# Fitting a nanobody to the helices and strand of an EthD domain

A site where helices meet a β-strand poses a double chemical problem. The strand's exposed backbone needs precisely aligned hydrogen-bond partners, while the nonpolar surfaces beside it need side chains of matching shape. Here a nanobody faces such a site on an EthD domain-containing protein from Chloroflexota. All structures and outcomes below are computed predictions, untested in the laboratory.

The target sequence: MTVTMMALYKEPADREKFEKHYFETHIPLVKKIPGLQKVEVSRFSGKSAPYYLMATLYFNNKDERKAGLGSPEGQATTDDLPNFADPSSVTIAFAEII

The starting nanobody: EVQLVESGGGLVQPGGSLRLSCAASGFTSKIYVIGWFRQAPGQEREFVAAIMTGVRGTDYSDSAEGRFTISRDNAKNTVYLQMNSLKPEDTGVYFCARIKFFGSPEFADVWGQGTQVTVSS

Co-folded model of the target and the binder:
Amino acid sequence: MTVTMMALYKEPADREKFEKHYFETHIPLVKKIPGLQKVEVSRFSGKSAPYYLMATLYFNNKDERKAGLGSPEGQATTDDLPNFADPSSVTIAFAEII
Amino acid sequence: EVQLVESGGGLVQPGGSLRLSCAASGFTSKIYVIGWFRQAPGQEREFVAAIMTGVRGTDYSDSAEGRFTISRDNAKNTVYLQMNSLKPEDTGVYFCARIKFFGSPEFADVWGQGTQVTVSS
């Protein structure tokens, strides 16, 4: 059963600075995560949205998600968070596709 | 150095509740994972629940989902495991651990000494 990890980001202080680092540095790190099948990035529409941007990482199952996120490559993506976002404003959620 | 001390274990009847605490000291990293594991006699340690620090995020085993809640009090540097609707199968020694990499107990670099939870009538 396909599973996901979602990272949700609140409005950054500087969108241009956030997106430059995010797409030039962070996403390339994410793509190195073992077992990652796909990553999708969504920018929220509407000024009342509770978040600015969400990344959804897809894995084949819970075990592969755990192994990928727990790998050195997964740790590298976590370590990069403070370089472009306030970590306290980031939410990580786990889900399964039903 | 990071030290983890568990407390809150005890004897409780089936259907009862306990709140375990994992008091941490010596934290130097801002983003890491604290996990709860349990071990019944003659069994390997099994994952129960984990909480990320520095960001918001939790994960639960299938057996814990819906009955247990992991939380953190940043002011006290303490992680809690609220265990409700306890069953005899939940009996064991509960350990907290710092996991350098999310979801990978083999990368735990600090373990607590454990606290006994016994669910028995």

Numbering runs sequentially along each chain, without an antibody scheme. The nanobody starts with all three binding loops engaged. In CDR1, I31 sits against the target's helical surface around L81. In CDR2, the backbone of R56 pairs with the target strand at V90 and I92. In CDR3, F101 and F102 lie near target G70. Each variant is compared with the working design, the best one so far.

## The CDR3 rings and the CDR2 edge

What happens when CDR3 takes F102Y's extra hydroxyl and a positive charge, through F102->Y and S104->R? The pair is computed to be unfavorable. Originally, F102 rests against target F94 and shares a backbone hydrogen bond with target G70, while S104 grazes target K66. Arginine beside lysine could be repulsive, but the variant has no reliably predicted position on the target, so its new contacts are unknown.

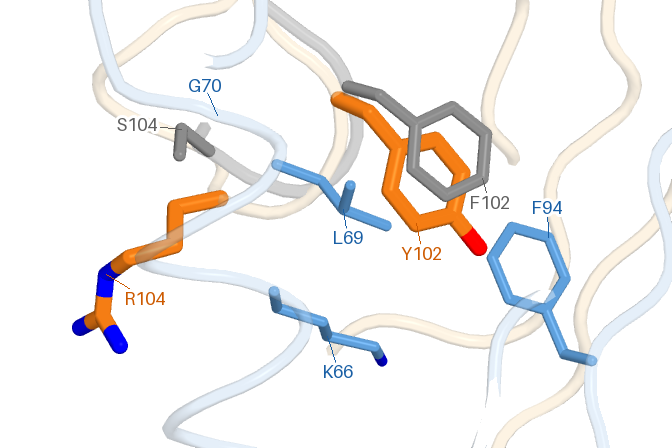
F102->Y and S104->R near target K66, L69, G70 and F94, with old side chains gray, new ones orange and target residues blue. Here and below, any dashes link polar atoms that lie close in one sampled model; some don't hold up in repeat predictions, and the text doesn't count them.

How about V55->I in CDR2 with K100->E in CDR3? This variant is also computed to be unfavorable. V55 fits against target P87 and V90, and K100 only brushes target Q75. One mutation adds a carbon and the other reverses a charge; without a dependable model of the complex, their effects cannot be separated.

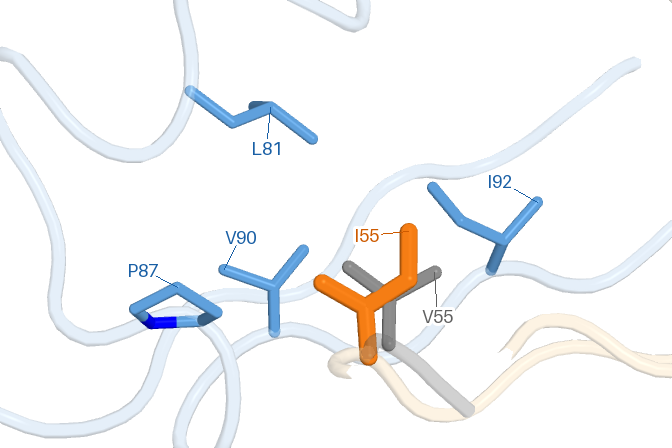
V55->I beside target L81, P87, V90 and I92.

What do G54->D in CDR2 and F102->L do together? They are computed to be unfavorable, and the binding geometry becomes uncertain. G54 shares a backbone hydrogen bond with target S88, which may rely on glycine's conformational freedom. Leucine keeps position 102 nonpolar but gives up the ring that meets target F94.

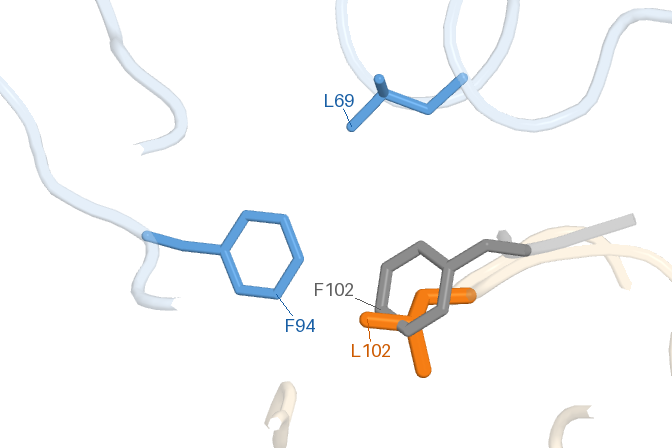
F102->L, overlaid on the earlier design's pose, near target L69 and F94.

## CDR1 and the strand contact

How do the conservative mutations I31->V and F101->Y fare? The computed effect is unfavorable, with no clear placement of the nanobody. I31 contacts target T78, L81, P82 and P87, while F101 lies along target G70, S71, P72 and Q75. Valine may reach too little of its patch, or tyrosine's hydroxyl may lack a partner.

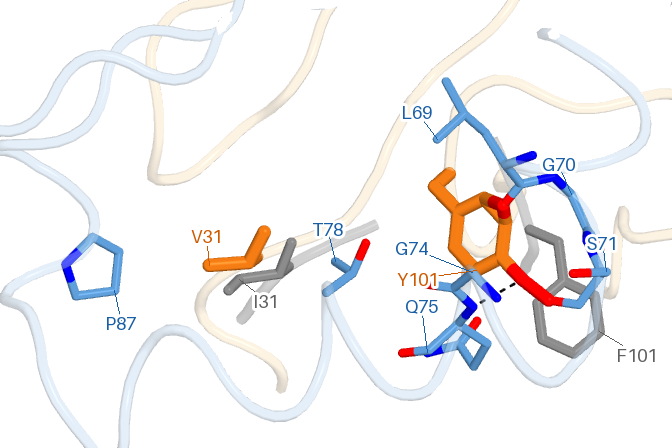
F101->Y and I31->V among target L69, G70, S71, G74, Q75, T78 and P87.

What if I31->N is paired with R56->T? This combination is computed to be unfavorable. Asparagine brings a polar amide to a largely nonpolar patch. Threonine could in principle keep the backbone pairing of R56, though it would meet target T91 differently. The modelled complex is too uncertain to show which matters.

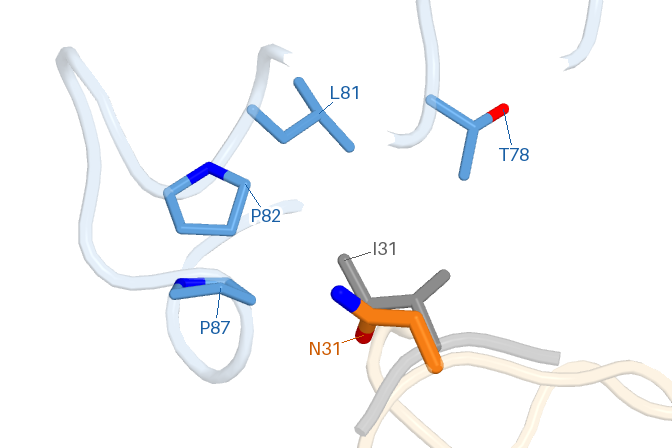
I31->N, superimposed on the earlier design's pose, with target T78, L81, P82 and P87.

How does CDR2 respond to V55->I and G57->A, each a carbon larger? The response is computed to be unfavorable, and no trustworthy arrangement emerges. V55 already touches target P87 and V90, and G57 skims target I92. Extra bulk might crowd the strand, or losing glycine might alter the loop's shape.

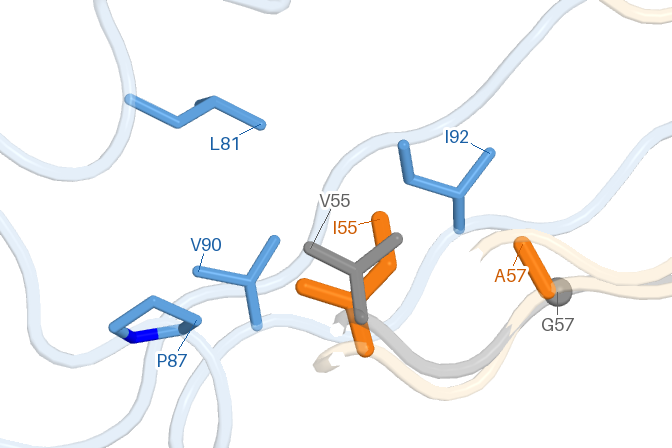
V55->I and G57->A alongside target L81, P87, V90 and I92.

What comes of M52->Y in CDR2 with S104->A? The variant is computed to be unfavorable. Flexible M52 leans on target I92, where a rigid ring may be harder to accommodate, and alanine removes a hydroxyl near target K66. With the new contacts unresolved, either could be responsible.

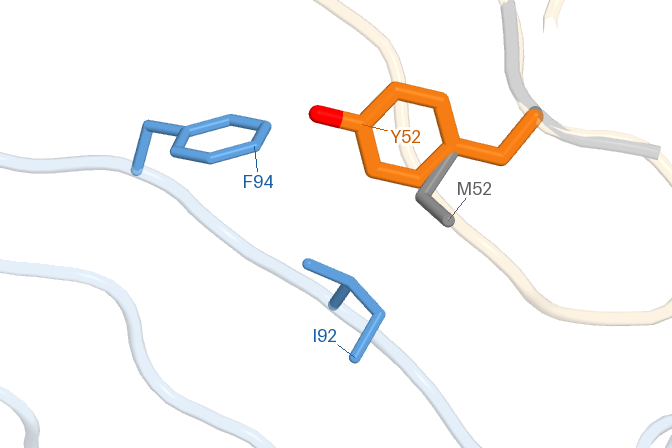
M52->Y, placed on the earlier design's pose, next to target I92 and F94.

And G57->I with F101->Q? These are computed to be strongly unfavorable. Isoleucine puts a branched side chain where glycine only just meets target I92, and glutamine replaces the ring lying along the target's G70 to Q75 stretch. Disturbing both loops could explain the size of the setback, although the variant cannot be placed reliably.

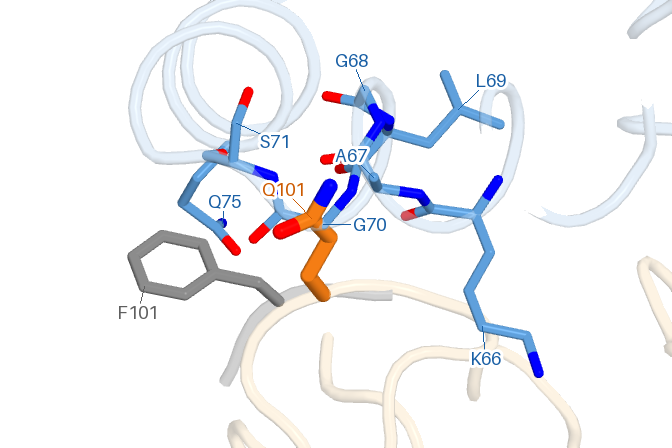
F101->Q, overlaid on the earlier design's pose, with target K66 through S71 and Q75.

## Positions 100, 31 and 56

What does K100->G do on its own? It is computed to be roughly neutral, so the starting sequence remains the working design. Glycine, like lysine, makes only glancing contact with target Q75. Elsewhere, binder F47 gains contact with target K66 and binder F107 with target S71, while binder G54 loses its hydrogen bond to target S88. The lysine side chain appears dispensable.

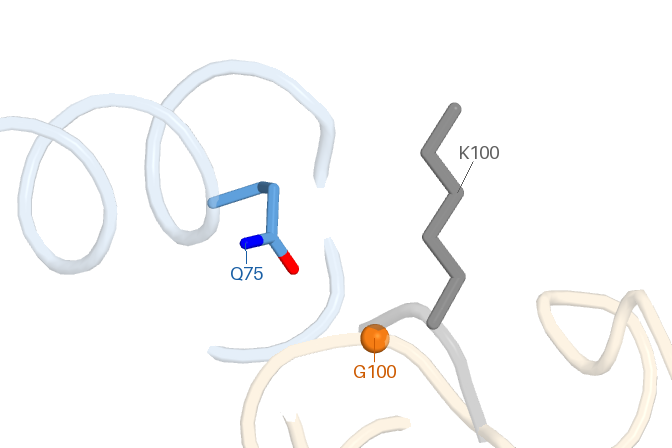
K100->G next to target Q75.

How does I31->P fare alongside K100->V? The pair is computed to be unfavorable and leaves the binding mode undefined. Proline restricts the backbone and may not reproduce isoleucine's fit around target L81 and P82. That makes it a plausible cause, though a branched valine near target Q75 could carry its own cost.

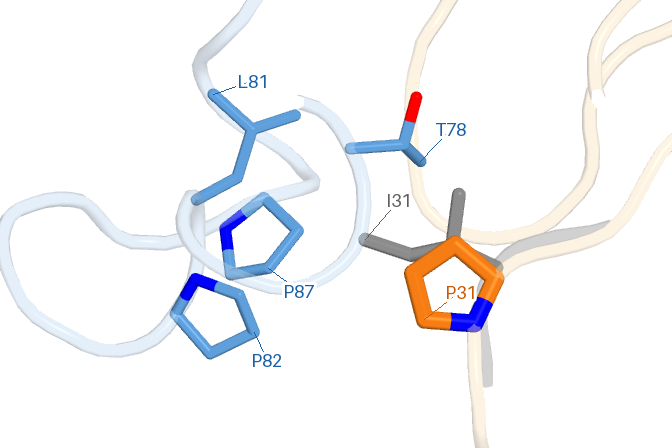
I31->P facing target T78, L81, P82 and P87.

What about I31->F alone? This single mutation is computed to be unfavorable. Phenylalanine is still hydrophobic, yet the contacts of I31 with target T78, L81, P82 and P87 give way to an uncertain pose. Size and shape therefore seem to matter here, beyond nonpolar character.

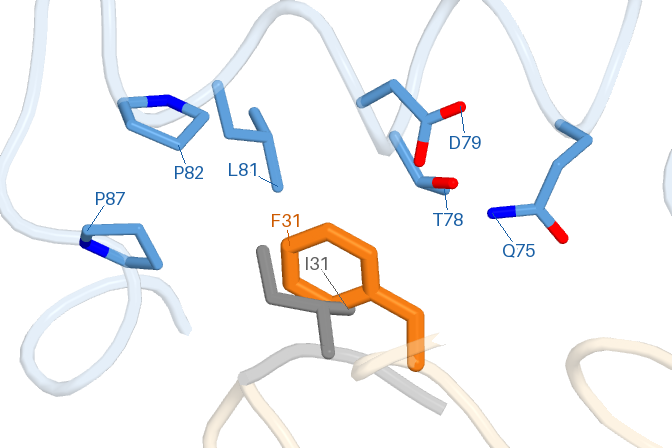
I31->F amid target Q75, T78, D79, L81, P82 and P87.

What follows when R56->P accompanies K100->G? The result is computed to be unfavorable, without a well-defined complex. Since K100->G alone is about neutral, proline is the likely cause. R56 hydrogen-bonds through its backbone to target V90 and I92, and proline lacks the amide hydrogen that such strand pairing uses.

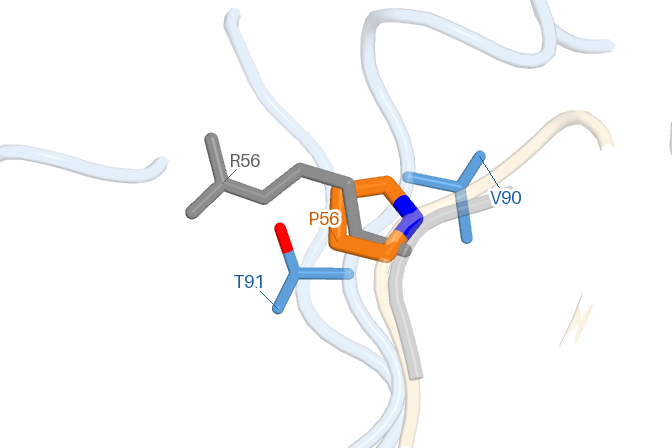
R56->P beside target V90 and T91.

## The CDR2 contact patch and the CDR3 flanks

What is the effect of V55->I with S104->G? It is computed to be strongly favorable, and both mutations enter the working design. I55 keeps the contacts with target P87 and V90 and also reaches target L81. G104, like serine, only grazes target K66.

The surrounding interface shifts too. Binder D59 gains salt bridges to target R65 and K66, and framework F47 settles against that same lysine. Binder I31 lets go of target T78 and L81, and binder M52 leaves target I92. Glycine may let CDR3 adopt a shape that reseats the nanobody, but this variant does not separate the mutations.

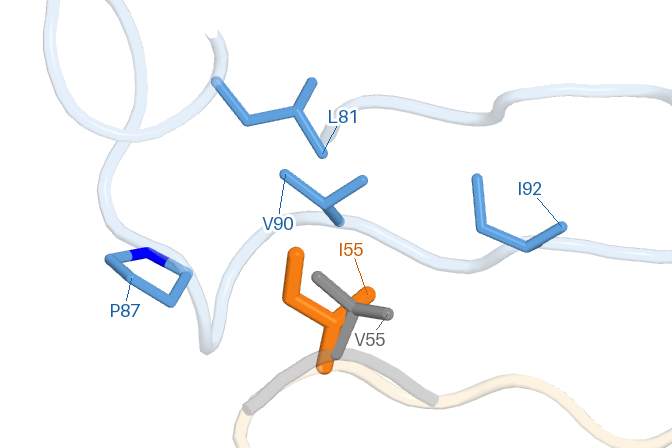
V55->I with target L81, P87, V90 and I92.

On this background, how do R56->N and F101->M compare? They are computed to be unfavorable and are not kept. In the working design, F101 now nestles among target M5, L69, G74, T78 and I92, with a backbone hydrogen bond to target Q75. Methionine retains only target L69 and T78.

N56 preserves the strand pairing and the contact with target T91, and adds hydrogen bonds to the backbone of target S88 and V90. Binder M52 regains target I92, but binder D59 loses its salt bridges. The added bonds apparently fail to offset a less filled pocket and the lost charge pairing.

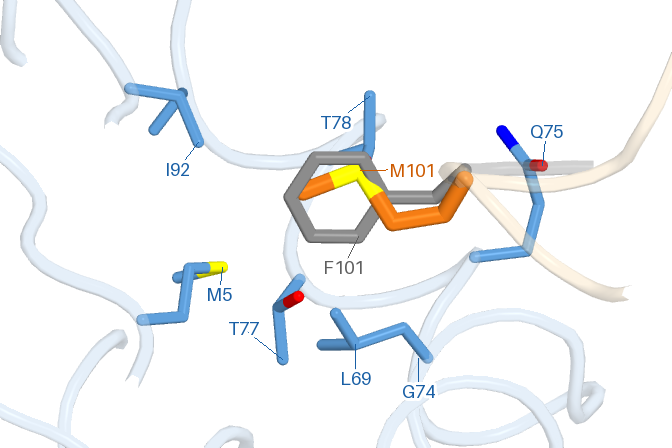
F101->M among target M5, L69, G74, Q75, T77, T78 and I92.

What happens when K30->D in CDR1 joins K100->G? The pair is computed to be favorable, and both are carried forward. Position 30 has no stable target contact before or after. K100 at this stage rests against target G70 and Q75, which glycine scarcely reaches. These contacts do not explain the gain, though a less positive nanobody might suit a site bearing target K62, R65 and K66.

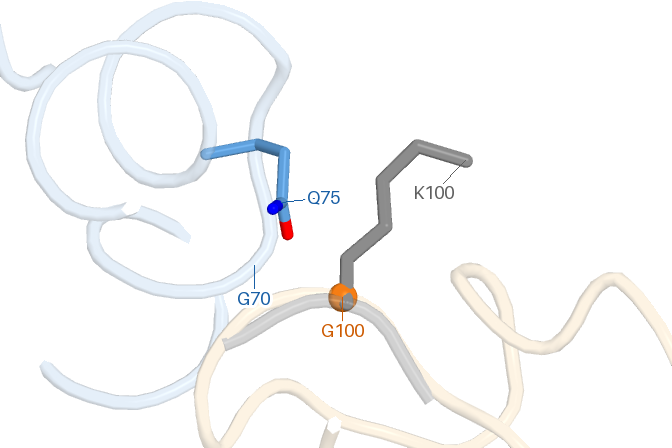
K100->G near target G70 and Q75.

What does I55->V, a return to the starting residue, do here? It is computed to be favorable and becomes part of the working design. Valine keeps target P87 and V90 while giving up target L81, so contacts alone do not account for the result. The smaller side chain may simply fit more comfortably. This also suggests that S104->G drives the earlier large gain, although it is never tried alone.

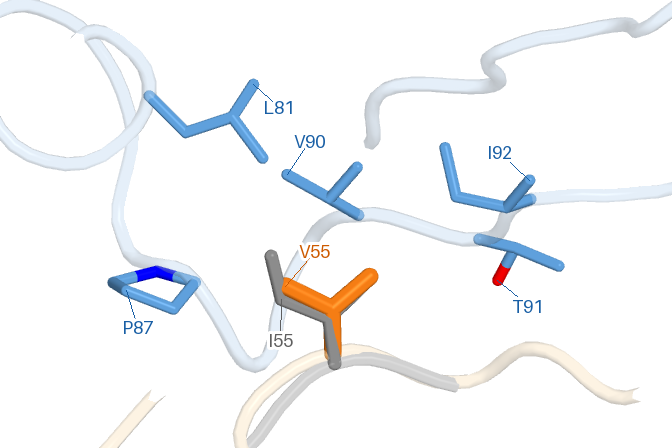
I55->V beside target L81, P87, V90, T91 and I92.

## The interface as a whole

The best design overall carries K30->D, K100->G and S104->G, a combination computed to be strongly favorable relative to the start, with a confidently predicted interface.

Its sequence: EVQLVESGGGLVQPGGSLRLSCAASGFTSDIYVIGWFRQAPGQEREFVAAIMTGVRGTDYSDSAEGRFTISRDNAKNTVYLQMNSLKPEDTGVYFCARIGFFGGPEFADVWGQGTQVTVSS

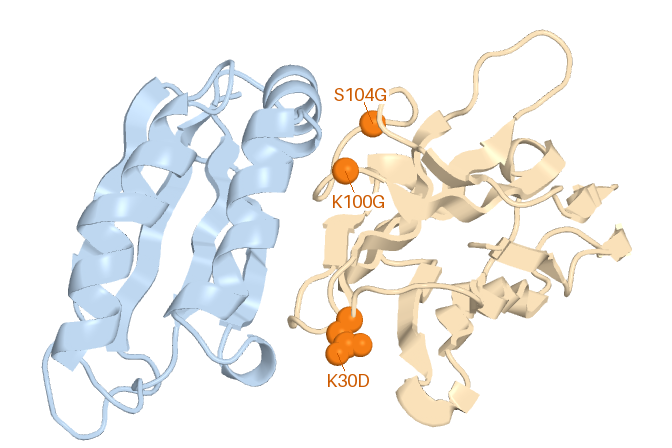
The whole final complex, with the target pale blue, the binder pale orange and side chains that differ from the start as orange spheres.

The predictions favor an aromatic CDR3. Binder F101 fills the pocket lined by target M5, L69, G74, T78 and I92, F102 covers target I92 and F94, and F107 lies against target A67, G70 and S71. Glycine is favored at binder positions 100 and 104, at least in the combinations tried.

Along the strand, they favor a compact valine at binder position 55 and a backbone at 56 that can pair with target V90 and I92. Isoleucine at 31 suits target P82 and P87. Acidic side chains match the target's lysines: binder D59 pairs with target K66, which binder F47 also touches, and binder D62 pairs with target K62, despite sitting near the like-charged target E96.

The clearest things to avoid are phenylalanine at binder position 31 and proline at 56. Replacing F101 or F102, or adding bulk at M52, G54 or G57, also looks risky, though that evidence comes only from paired mutations. Overall, the predictions favor well-fitted rings, intact strand pairing and complementary charges over simply adding contact.